The starting design is a 69-residue minibinder that lays two helices against its target, a RusA family crossover junction endodeoxyribonuclease from Antarcticirhabdus aurantiaca.

Target: MTELARYAIPFPVSVNAMYDRGRGGVRKTDRYKAWITEAGWELRIQRPRPTSGPVTVGLELTAPDDRRRDADNCAKSVMDLLVTHRVITDDACQFVRWVKPEWVKGEKPGCVIVIARAEEAS

Starting binder: QFFENEDELSREEKWEDYKELLIDIYREFSELEKKGSSDDDGNKELAEIYFKQFKKLIKRFLKQMEEEQ

Backbone model:
């Protein structure tokens, strides 16, 4: 596995907090809008490069507190962000082989995105 | 050698990148101002985020200038 890039962003918004349901249908929460803006600019300032071919995406999560959290609930907002900023072409199986969120010990709350080249099976 | 060669960008290419980012952040903040005739908490939080990101961008710009001295 060949690592291609690492990017640091703020701790992600859980899938449960991304959207509200209202009279006009589904809309992004204020919390998710704020995170999109902050994480998007953190990513852009790191001058990300688009990847080609299939990749794997690791998410190294450092929680902001000791509350119970499910790691898999933190992945969707990050993957959407990567697609929006063209760091990956698409999060479909043709482009992303797997997504692995994991809890890590870090100095500050956040998420380190690790993009690696997917190994070819044949 | 994909990401290991970021320093191979010409000086002009690095400056163009920073200019594009500065223009983009100014445009996004300007759009927030157009929408933010009301002072709700969501717009205040977004404004603080843009200010924080603008400061980070300027710090990177100044650091790049120092490295080229």
């Amino acid at each position: 596995m060949t690592e291609l890039a690492r990017y640091a962003i703020p701790f992600p918004v859980s899938v449960n907090a991304m959207y509200d349901r209202g009279r006009g249908g589904v809309r992004k929460t204020d919390r998710y809008k704020a995170w999109i803006t902050e994480a998007g600019w953190e990513l852009r300032i790191q001058r990300p490069r688009p990847t080609s071919g299939p990749v794997t995406v690791g998410l190294e999560l450092t929680a902001p507190d000791d509350r119970r959290r499910d790691a898999d609930n933190c992945a969707k907002s990050v993957m959407d962000l990567l697609v929006t900023h063209r760091v990956i072409t698409d999060d479909a199986c043709q482009f992303v082989r797997w997504v692995k969120p994991e809890w890590v010990k870090g100095e500050k709350p956040g998420c380190v995105i690790v993009i690696a080249r997917a190994e070819e099976a044949s | 050698q994909f990401f290991e060669n970021e320093d191979e960008l010409s000086r002009e290419e690095k400056w163009e990148d920073y200019k594009e980012l500065l223009i983009d952040i100014y445009r996004e903040f300007s759009e927030l101002e157009k929408k933010g005739s009301s002072d709700d908490d969501g717009n205040k939080e977004l404004a603080e985020i843009y200010f924080k990101q603008f400061k980070k961008l300027i710090k990177r710009f100044l650091k790049q200038m120092e490295e080229e001295q």

The binder's first helix gathers L21, D24, I25 and E28 around target W41 and forms salt bridges with target R44 and R47. Its second helix follows the target's helical surface from A34 to I45. All structures and binding effects here are computed rather than measured, and may be mistaken. Each design mutates the best binder so far, called the template.

## Design 1

F3W changes a loop residue that grazes target R49, and R60P replaces an arginine resting on target I45. When both enter the template, predicted binding declines sharply. No reliable pose emerges. Proline may disrupt the second helix, though its effect cannot be separated from that of F3W.

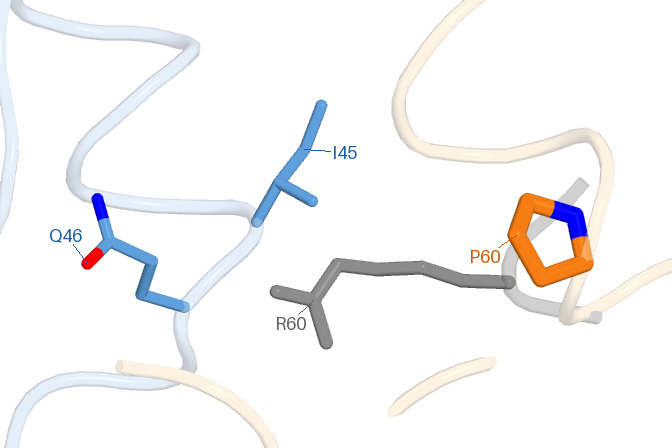
R60P near target I45 and Q46, laid onto the template's pose, with the old side chain gray, the new one orange and target residues blue. Only one of the repeated predictions is pictured each time, with dashes for its possible hydrogen bonds; a bond that most other predictions lack is treated as absent in the text.

## Design 2

F3Y alters the same loop, E6D shortens a salt-bridge partner of target R47, and L57V and R60E change two residues touching target I45. Predicted binding goes far down. The binder's placement is uncertain, but poorer coverage of target I45 could contribute.

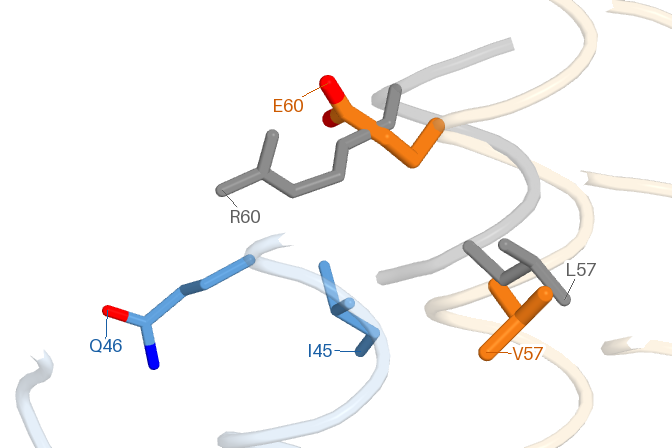
R60E and L57V beside target I45 and Q46.

## Design 3

I25K and Y50A replace side chains lying against target W41 and T37, respectively. The prediction is a large setback, with no dependable pose. Adding charge at a hydrophobic contact and removing an aromatic ring may both cost packing.

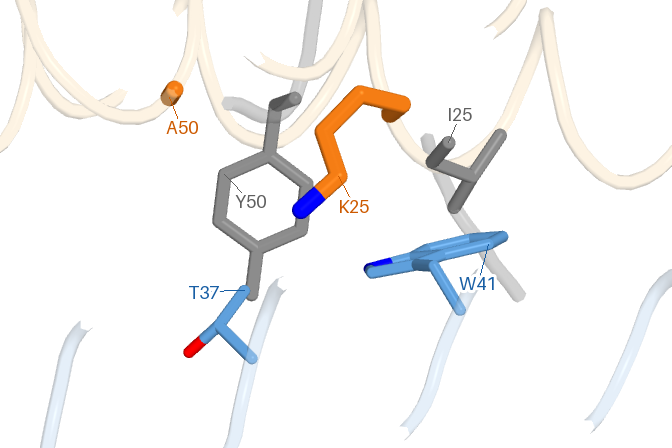
I25K and Y50A with target T37 and W41.

## Design 4

F3L and E45S change residues that brush target R49 and A34, while R60A trims a neighbor of target I45. Q53F replaces a glutamine that touches target W41, E42 and I45 and hydrogen-bonds to that glutamate. Compared with the template, this binder shows a large loss of predicted affinity. Its pose is unresolved, so crowding by phenylalanine is only one possibility.

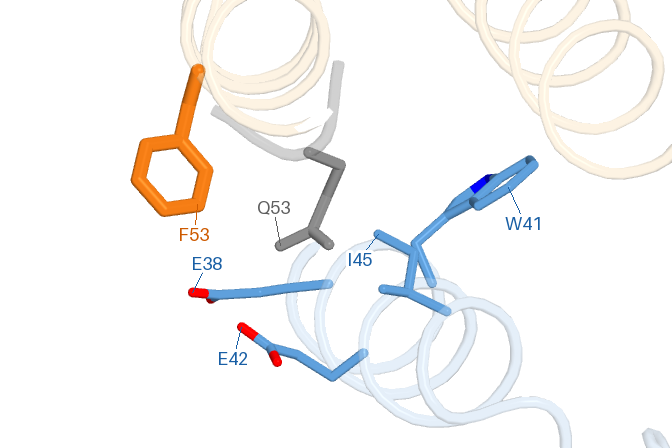
Q53F, laid onto the template's pose, among target E38, W41, E42 and I45.

## Design 5

K14R sits at a glancing contact with target R47, and D24E lengthens a partner of target W41 and R44. K56M replaces a lysine salt-bridged to target E42, and R60S shortens the side chain on target I45. The variant is predicted to engage the target far less strongly than the template. It cannot be placed reliably, but methionine's inability to form a salt bridge may matter.

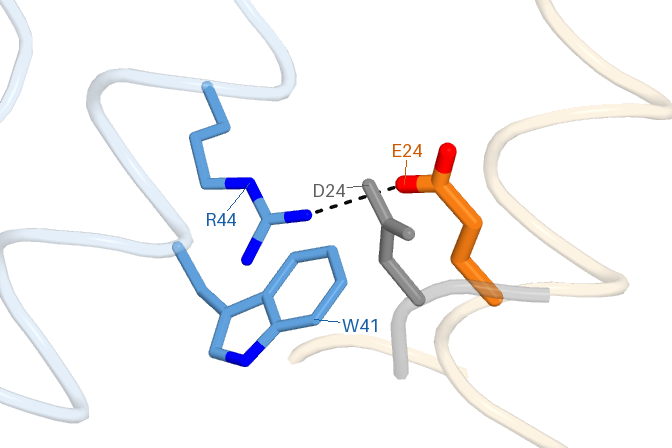
D24E beside target W41 and R44.

## Design 6

F3M changes the loop near target R49, and L57M replaces the leucine against target I45. The pair severely compromises predicted affinity. There is no trustworthy pose to explain why such mild substitutions cost so much.

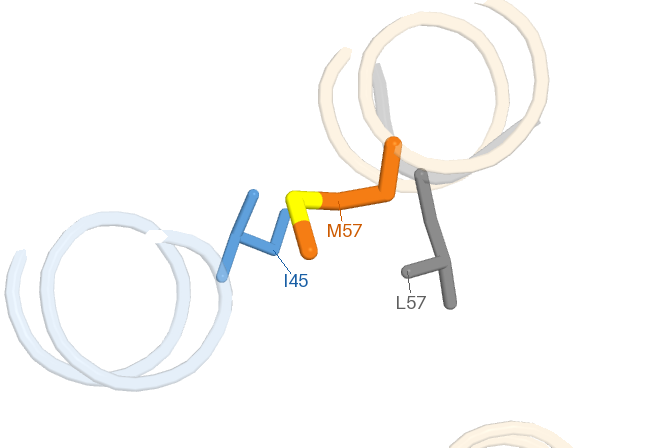
L57M beside target I45, laid onto the template's pose.

## Design 7

Q53I replaces the glutamine hydrogen-bonded to target E42, and L57F enlarges the leucine on target I45. With these in the template, modelled binding declines steeply. The pose is again uncertain. Valine, methionine and phenylalanine at binder position 57 all accompany large losses, suggesting that leucine's shape matters, although none is tested alone.

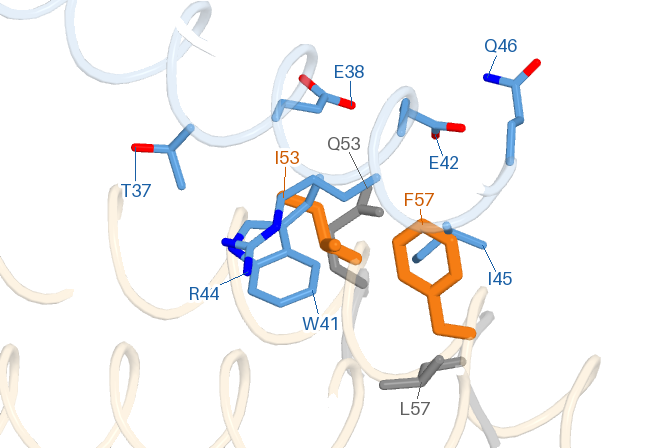
Q53I and L57F, laid onto the template's pose, near target W41, E42 and I45.

## Design 8

E4S changes a loop residue with no lasting target contact, and D17E lengthens an acid salt-bridged to target R47. Predicted binding goes up, and this design becomes the template. Binder E17 keeps the bridge, binder Y18 now leans on the same arginine, and binder Q53 gains a hydrogen bond to the backbone of target E42. The longer acid may let the helices settle more favorably, though E4S could also contribute.

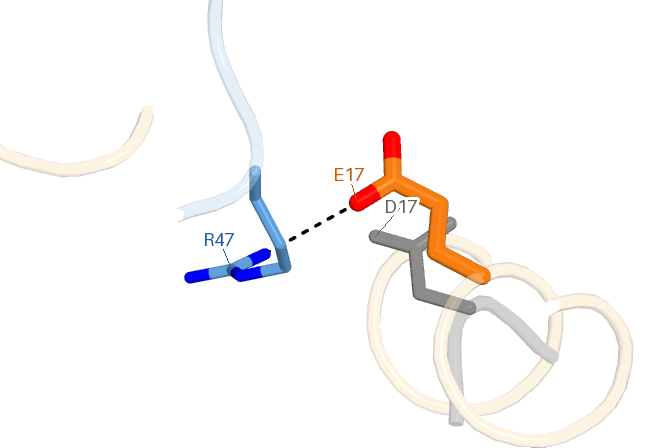
D17E beside target R47.

## Design 9

Q1D and D7Y change residues without stable target contacts, F3D changes one now skimming target E3, and Y18E replaces the ring against target R47. The computed result is a setback. Binder E18 forms a salt bridge with that arginine, but binder Q53 loses its backbone hydrogen bond to target E42, and binder K56 its packing there. These losses, with that of the ring, may outweigh the bridge and some new packing elsewhere.

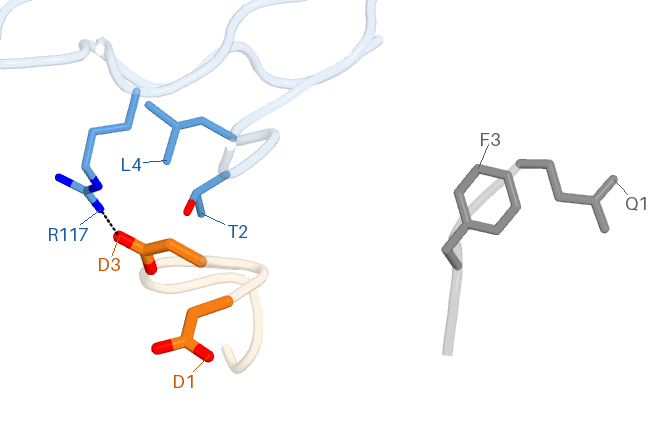
F3D and Q1D with target T2, L4 and R117, the old binder laid onto the new pose.

## Design 10

I25H changes a neighbor of target W41, and Q53A cuts back the glutamine spanning target W41, E42 and I45. Relative to the template, predicted affinity is about unchanged, and neither mutation is kept. Both new residues touch target W41, but the glutamine's hydrogen bonds vanish, as does binder D24's bridge to target R44. Those hydrogen bonds appear dispensable, unless histidine compensates.

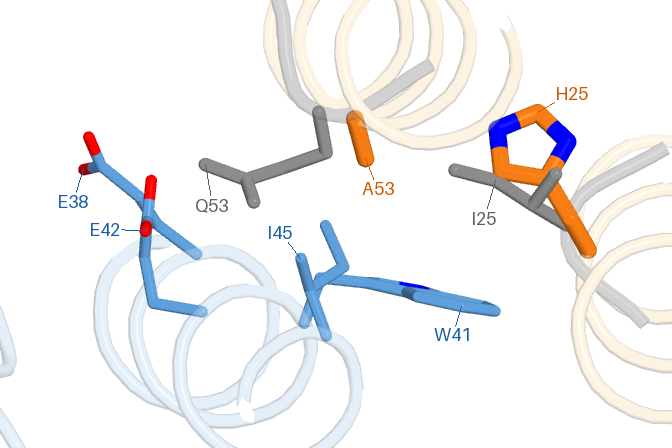
Q53A and I25H with target E38, W41, E42 and I45.

## Design 11

K14L replaces a lysine just within reach of target R47, and K52R replaces one salt-bridged to target E38. This variant is predicted to engage the target more strongly, and becomes the template. The contacts look the same and do not explain the gain. Arginine may pair better with target E38, or leucine may relieve repulsion near target R47.

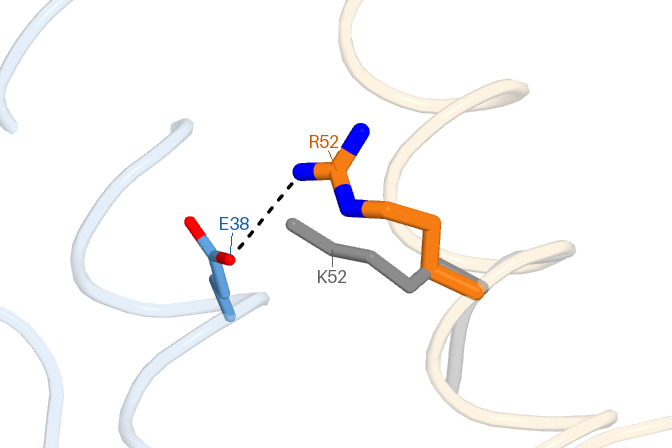
K52R beside target E38.

## Design 12

Q1S and G42L change residues with no persistent target contact, and Q53A again trims the glutamine on target W41, E42 and I45. R60Q replaces an arginine that contacts target I45 and lies close to target R47. Together they boost predicted affinity, and all four are carried forward.

Binder L42 now reaches target D30, binder A53 touches target W41, and binder Q60 retains a hydrogen bond to the backbone of target I45. Added packing and less repulsion between positive charges are plausible reasons, but no mutation is isolated.

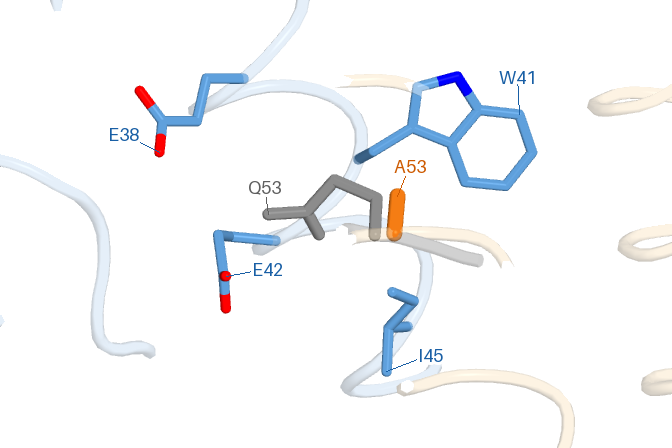
Q53A among target E38, W41, E42 and I45.

## Design 13

I49S replaces an isoleucine nestled against target A34, T37 and E38. K56R changes a lysine that bridges to target E42 and touches target I45. When they enter the template, predicted binding falls sharply.

Serine hydrogen-bonds to the backbone of target A34 but loses target E38, while arginine keeps the bridge but leaves target I45. Binder Y18, L42 and Q60 also lose contacts. The new hydrogen bond probably cannot repay the lost hydrophobic packing.

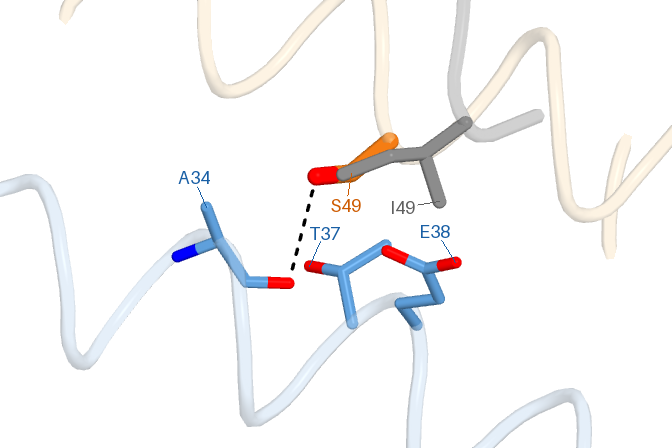
I49S with target A34, T37 and E38.

## Design 14

E17F removes an acid paired with target R47, and E28K reverses one bonded to target W41 and R44. A53M enlarges the alanine on target W41, and Q60K replaces the glutamine bonded to the backbone of target I45. Expected binding goes down.

Methionine reaches more of the target, but binder F17 touches target R47 without a salt bridge, and binder K28 has no stable contact. Losing the acids that face these arginines is a likely cause.

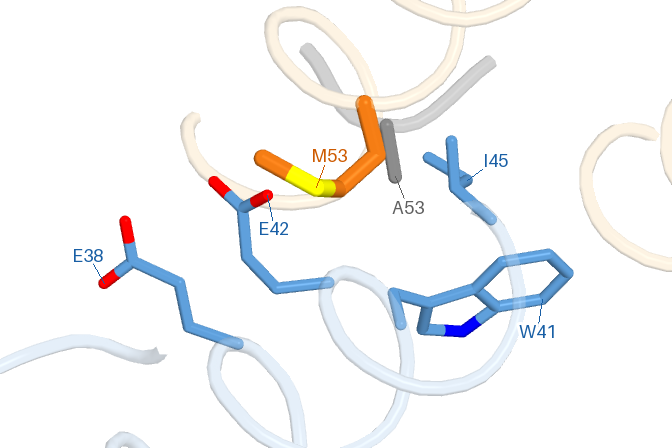
A53M among target E38, W41, E42 and I45.

## Design 15

D24E lengthens the acid against target W41 and R44, and E68Y changes a loop residue with no regular target contact. The prediction is a neutral change, and the template stays. Glutamate preserves the packing and salt bridge while tyrosine finds no partner, suggesting that either acid suits binder position 24.

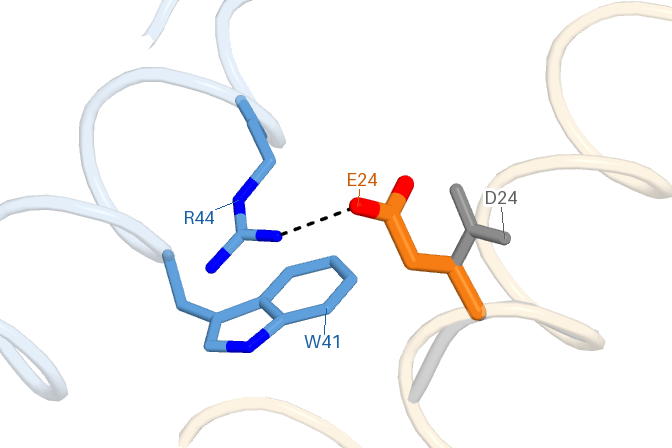
D24E with target W41 and R44.

## Design 16

D24E returns beside target W41 and R44, now with Q64D at a position lacking steady contacts. Compared with the template, the binder shows essentially no change in predicted affinity, and is not adopted. Binder E24 keeps its contacts and binder D64 gains a bridge to target R47, perhaps offset by the loss of binder Q60's hydrogen bond.

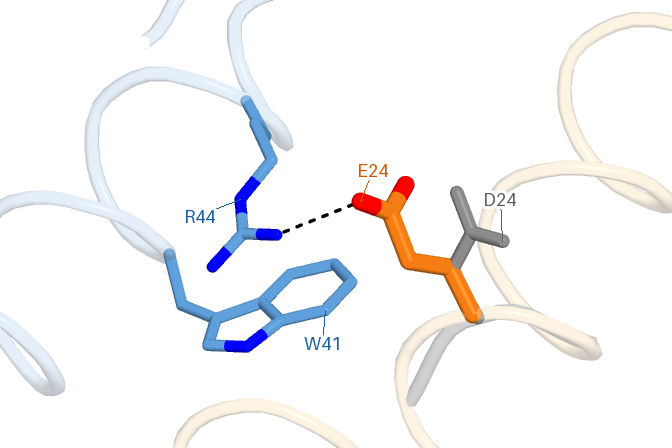
D24E next to target W41 and R44.

## What the target favors

Design 12 is the best overall, predicted to bind far better than the start. It carries Q1S, E4S, K14L, D17E, G42L, K52R, Q53A and R60Q.

Final binder: SFFSNEDELSREELWEEYKELLIDIYREFSELEKKGSSDDDLNKELAEIYFRAFKKLIKQFLKQMEEEQ

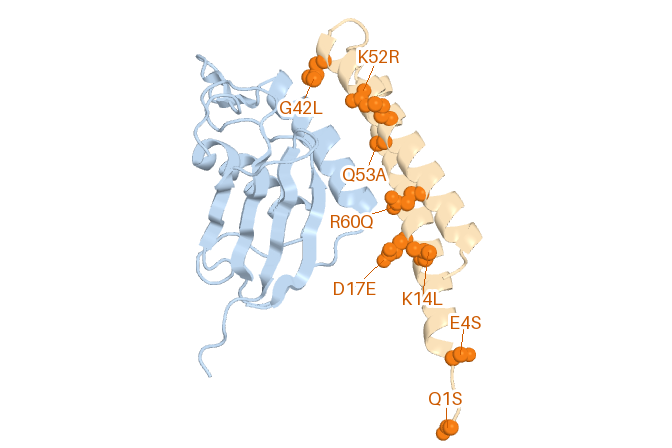
The final complex, with the target pale blue, the binder pale orange and side chains that differ from the start as orange spheres.

The predictions favor a hydrophobic center flanked by complementary charges, although every lesson comes from combined mutations. Binder L21, I25, Y50 and a small A53 surround target W41. Binder L46 and I49 cover the patch around target T37, binder L42 extends to target D30, and binder L57 meets target I45.

Around this center, the models favor acids at binder positions 24 and 28 for target R44, and glutamate at 17 with tyrosine at 18 for target R47. Binder R52 and K56 answer target E38 and E42, while a neutral glutamine at 60 bonds to the target backbone. The predictions argue against proline in the second helix, replacing binder L57, shrinking binder I49 or Y50, and removing acids or adding positive charge near the target's arginines.